User: The target is a PIN domain-containing protein from unclassified Candidatus Omnitrophota: MRKLFIDINMILDVALARESHLKSSQKILSHIETKKAVGYISAISCATIYYFIQKEGSHRKALSYIRDLLELLSVVEVNKKTFERAFELEAKDFEDNIQMACAEVCQADYIITRDPVDYKNSPIPAMSPAEYLATLIV

The starting design is an 81-residue minibinder: MFVLEARILSRDPDEREELARLLREVRPGEGWVERLRALFEPRGYEVSAFYDEDERTQYAAIQRRDDGEVVMVVRRSARRR

Where do they meet?

Advisor: The binder's strands lie against the target's C-terminal helix, around Ala130 to Thr135, while a binder loop reaches target Ser20 to Ser24. All structures and outcomes here are computed predictions, with nothing measured in a laboratory.

User: Call the best design so far the template. What does the swap Q63F do to it?

Advisor: Gln63, on the binder's third strand, rests against target Val138. The swap is a predicted gain and enters the template. Phe63 lies on target Thr135 instead, where a nonpolar ring may suit the threonine's methyl group.

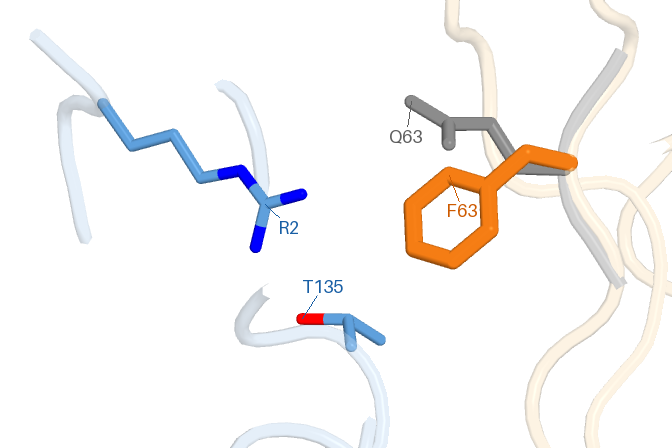
Q63F near target Arg2 and Thr135, with the old side chain gray, the new one orange and target residues blue. These views use one predicted model apiece and draw its polar contacts as dashes; the text goes by what most predictions agree on, which may be fewer bonds.

User: What about R7E/E53K/F63Y?

Advisor: Arg7, on the first strand, touches target Pro116 and pairs with Glu131. The binder's loop residue Glu53 pairs with target Lys23, and its Phe63 meets target Thr135. Together the swaps rank far worse, and the binder cannot be placed reliably. Both charge reversals could create repulsion, but this round cannot divide the blame.

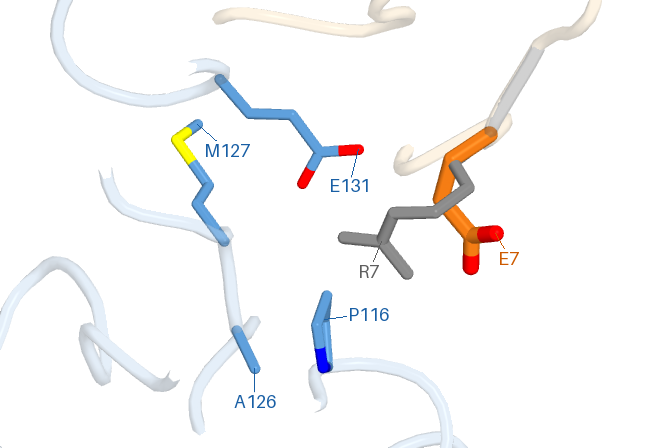
R7E laid onto the earlier pose, near target Pro116, Ala126, Met127 and Glu131.

User: And E55A?

Advisor: Loop residue Glu55 only grazes target Ser20, His21 and Ala130. Predicted affinity is lower, so glutamate stays. No dependable pose emerges, and such faint contacts do not explain the loss.

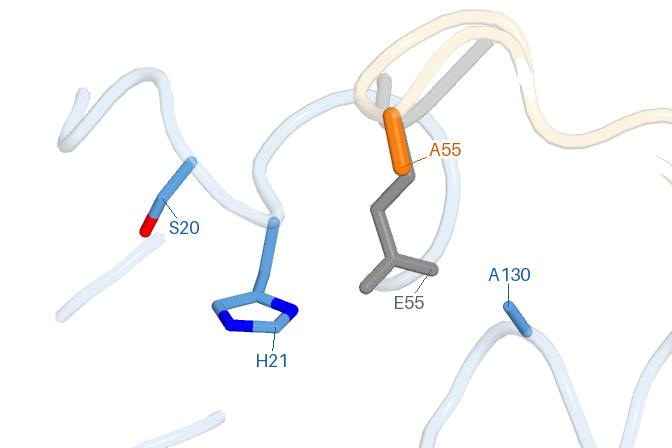
E55A beside target Ser20, His21 and Ala130.

User: How does F50Y fare?

Advisor: Phe50, on the second strand, leans on target Leu133 and Ala134. Tyrosine ranks better and is kept. It preserves those contacts and hydrogen-bonds to target Lys27, although binder Asp52 loses its bond to target Ser24. A ring tipped with a hydroxyl probably suits this boundary between nonpolar and charged surface.

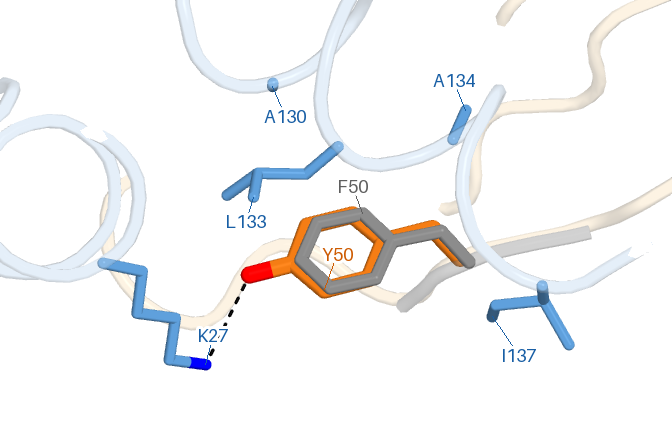
F50Y among target Lys27, Ala130, Leu133, Ala134 and Ile137.

User: What happens with R7M?

Advisor: Besides meeting target Pro116 and Glu131, the template's Arg7 hydrogen-bonds to the backbone of target Ala126. The swap is expected to hurt and is dropped. Met7 touches target Met127 but cannot supply the salt bridge or that hydrogen bond, a likely cause. Binder Tyr50 also loses its bond to target Lys27.

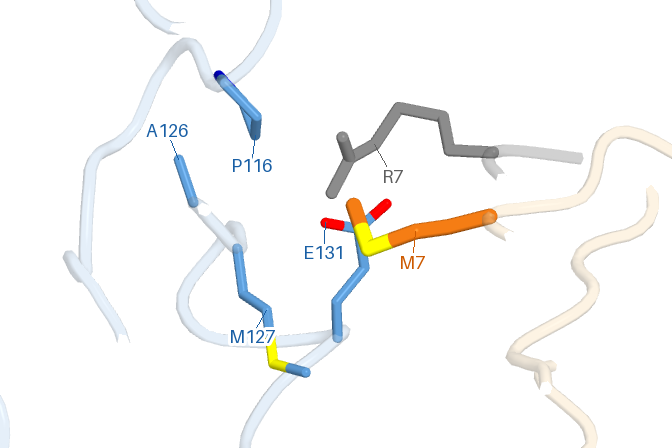
R7M with target Pro116, Ala126, Met127 and Glu131.

User: And R7E alone?

Advisor: Arg7 starts with the same target partners: Pro116, Ala126 and Glu131. The predicted loss is large, leaving no trustworthy pose, so arginine remains. Glutamate presumably repels target Glu131, which would explain why it fares worse than neutral methionine.

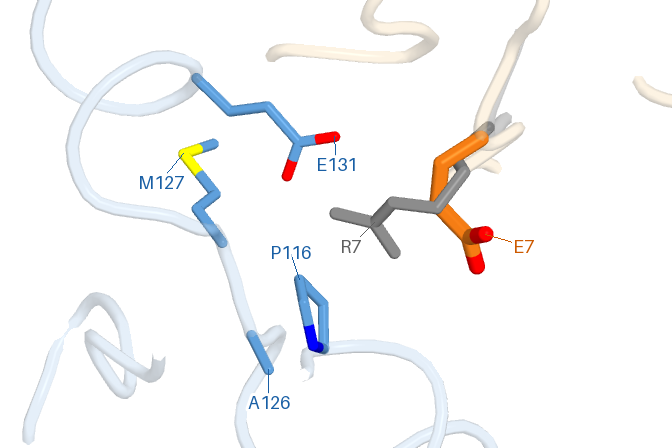
R7E with target Pro116, Ala126, Met127 and Glu131.

User: What does S48G do?

Advisor: Ser48, on the second strand, bonds to the backbone of target Ala134 and touches Ile137. Glycine is superior by the score and joins the template. It makes little contact itself, but binder Ala49 gains a backbone-to-backbone hydrogen bond with target Ala134. Removing the side chain may let the main chains approach, outweighing binder Asp54's lost contacts with target His21 and Ser24.

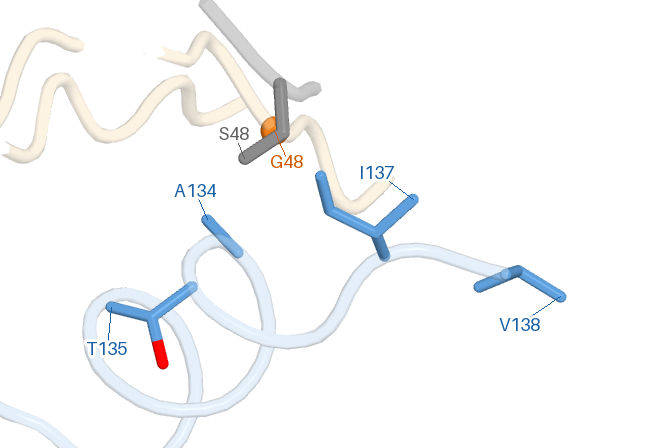
S48G near target Ala134, Thr135, Ile137 and Val138.

User: How about A49S/F63M/E69R?

Advisor: Ala49 has that backbone bond, Phe63 sits on target Thr135, and loop residue Glu69 brushes target Tyr110. Predicted affinity is higher, and all three carry forward. Ser49 bonds through its backbone to target Ala134 and Ile137, while Met63 keeps the Thr135 contact. Arg69 forms a salt bridge with target Asp109 and lies against Tyr110. Better backbone pairing or removing an acid near Asp109 could contribute, but no swap can be credited alone.

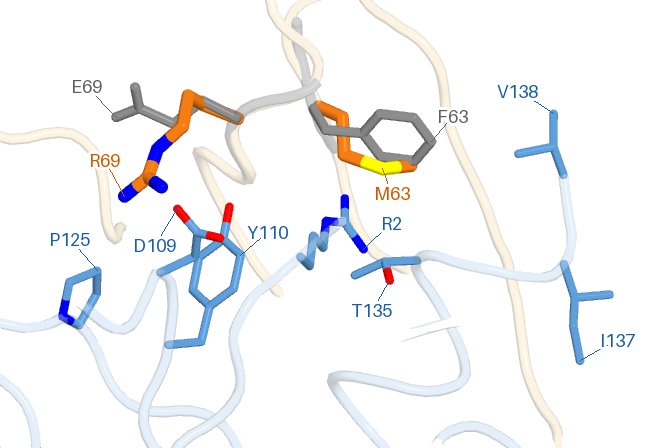
F63M and E69R with target residues including Asp109, Tyr110 and Thr135.

User: What comes of E55I?

Advisor: Glu55 still skims target Ser20, His21 and Ala130. The ranking is about level, so the template stands. Ile55 rests on target Ser20. Given alanine's result on an earlier template, size may matter more than charge here.

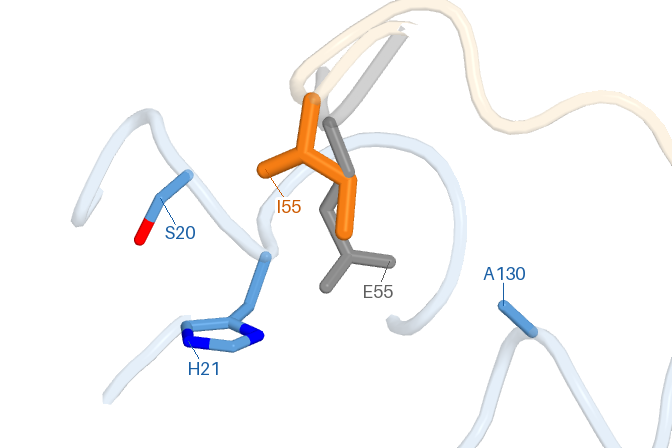
E55I beside target Ser20, His21 and Ala130.

User: And R69Y?

Advisor: Arg69 engages target Asp109 and Tyr110. Tyrosine is far inferior by the score and is set aside. It hardly reaches Tyr110, and the salt bridge disappears. Elsewhere, binder Leu9 leaves target Pro125 and Met127, and binder Glu46 leaves target Val138. The stiff ring may shift how the binder sits.

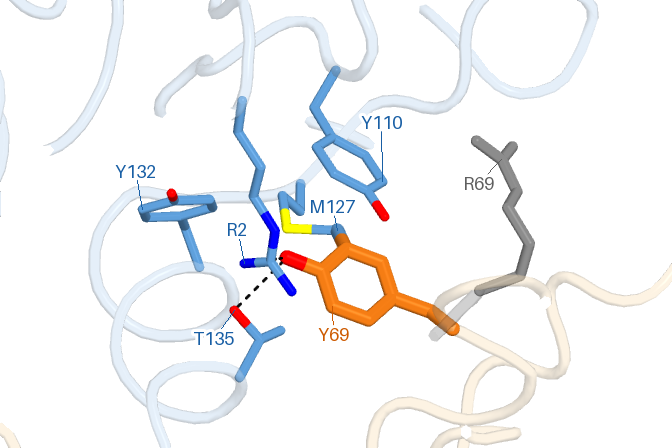
R69Y near target Arg2, Tyr110, Met127, Tyr132 and Thr135.

User: What does A60L do?

Advisor: Ala60, on the third strand, has only marginal contact with target Ala134. Predicted affinity is essentially unchanged, and alanine stays. Leucine is just as peripheral, perhaps because this side chain points away from the target.

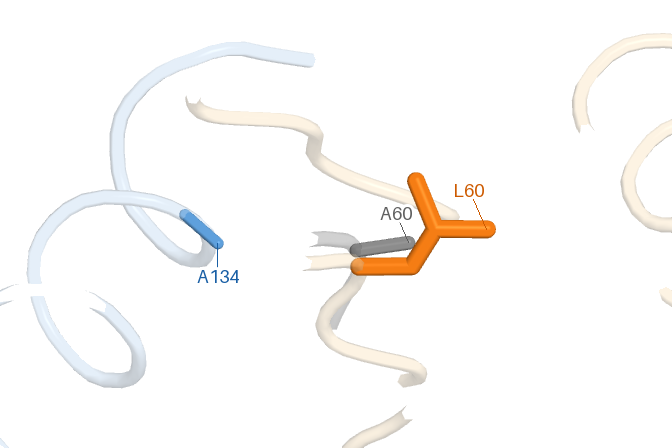
A60L near target Ala134.

User: And E46Y?

Advisor: Glu46, on the second strand, lies against target Val138. The variant roughly ties with the template and is not adopted. Tyr46 makes the same contact, suggesting that either side chain offers enough surface.

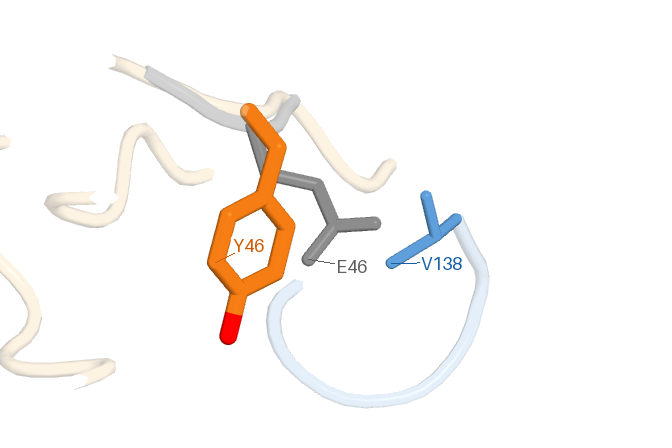
E46Y beside target Val138.

User: How does R69A compare?

Advisor: Arg69 again starts paired with target Asp109 and against Tyr110. Alanine ranks about the same, leaving the template as it is. Ala69 has no salt bridge and scarcely meets Tyr110, so those contacts appear dispensable. Tyrosine's large predicted loss therefore more likely comes from its ring than from the missing charge.

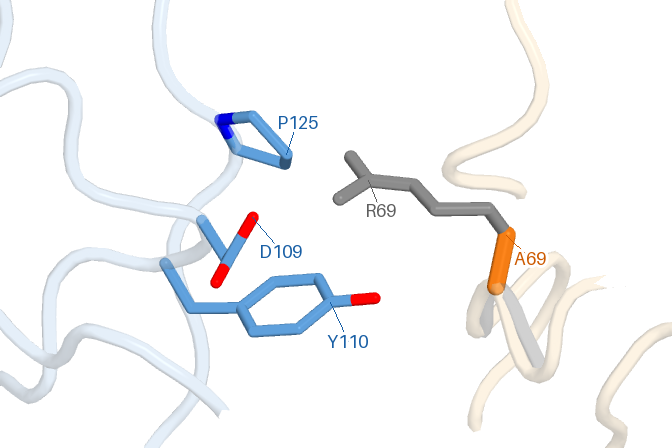
R69A with target Asp109, Tyr110 and Pro125.

User: What about G48S/Y50F/A60Q?

Advisor: Gly48 and Ala60 lightly touch the target around Ala134. Tyr50 bonds to target Lys27 and covers Ala130, Leu133, Ala134 and Ile137. This round is a predicted loss and is discarded. Ser48 bonds to the target backbone at Ala134 and Leu136, but binder Ser49 loses its backbone pairing. Phe50 gives up target Lys27 and Ile137, and Gln60 stays peripheral. Undoing two earlier gains is the likely cause, though their shares are unknown.

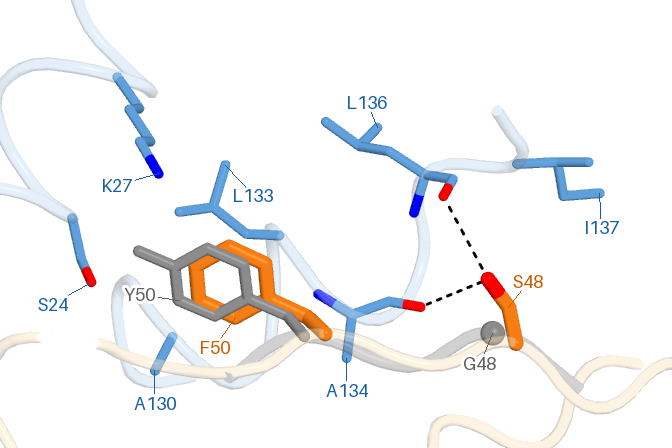
Y50F and G48S with target residues including Lys27, Ala134, Leu136 and Ile137.

User: And S49L?

Advisor: Ser49 pairs with the backbone of target Ala134 and Ile137. The swap is expected to be about neutral, so serine remains. Leu49 keeps only the Ala134 bond. That bond uses main-chain atoms, which may explain the tolerance for a different side chain.

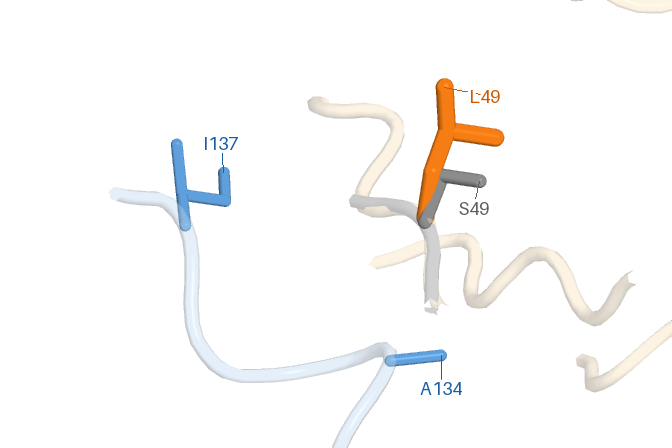
S49L near target Ala134 and Ile137.

User: What does A61D do?

Advisor: Ala61, on the third strand, sits against target Ala134 and Thr135. Predicted affinity is far lower, with no credible pose, and the swap is rejected. Aspartate probably forces a larger, charged group into a snug contact without a compensating partner.

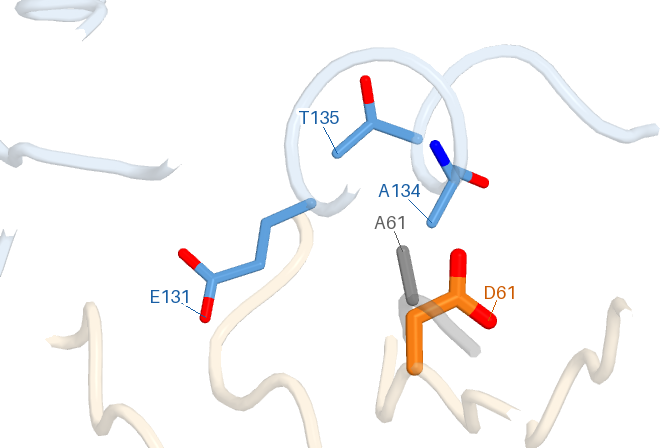
A61D with target Glu131, Ala134 and Thr135.

User: Which design is best overall?

Advisor: The one carrying S48G/A49S/F50Y/Q63M/E69R ranks far better than the start and has a confidently predicted interface: MFVLEARILSRDPDEREELARLLREVRPGEGWVERLRALFEPRGYEVGSYYDEDERTQYAAIMRRDDGRVVMVVRRSARRR

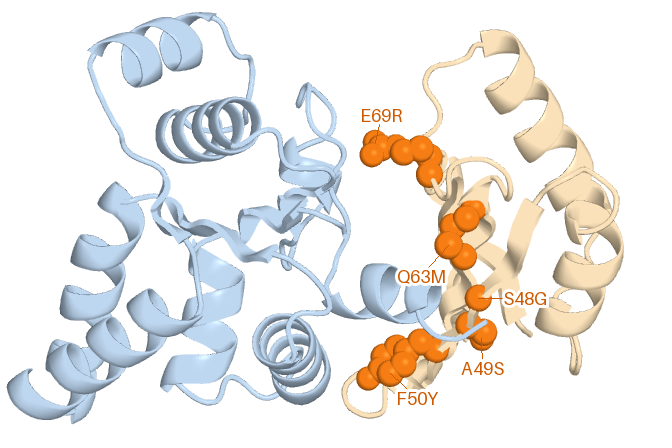
The final complex, with the target pale blue, the binder pale orange and side chains that differ from the start as orange spheres.

User: What does this target want from a binder?

Advisor: The predictions favor a sheet lying close against the target's C-terminal helix. On the binder, that means glycine at 48, apparently allowing backbone pairing at 49, and a small nonpolar residue at 61. They favor Arg7 facing target Glu131, Tyr50 spanning the helix and target Lys27, and phenylalanine or methionine at 63 over target Thr135. Binder Leu9, Asp54, Tyr59, Val70 and Val73 also line the modelled interface, though no round varies them.

Binder positions 46, 49 and 60 tolerate the single swaps tried, and 69 accepts arginine or alanine. The predictions argue against an acid at 7 or 61, methionine at 7, tyrosine at 69 and trimming 55 to alanine.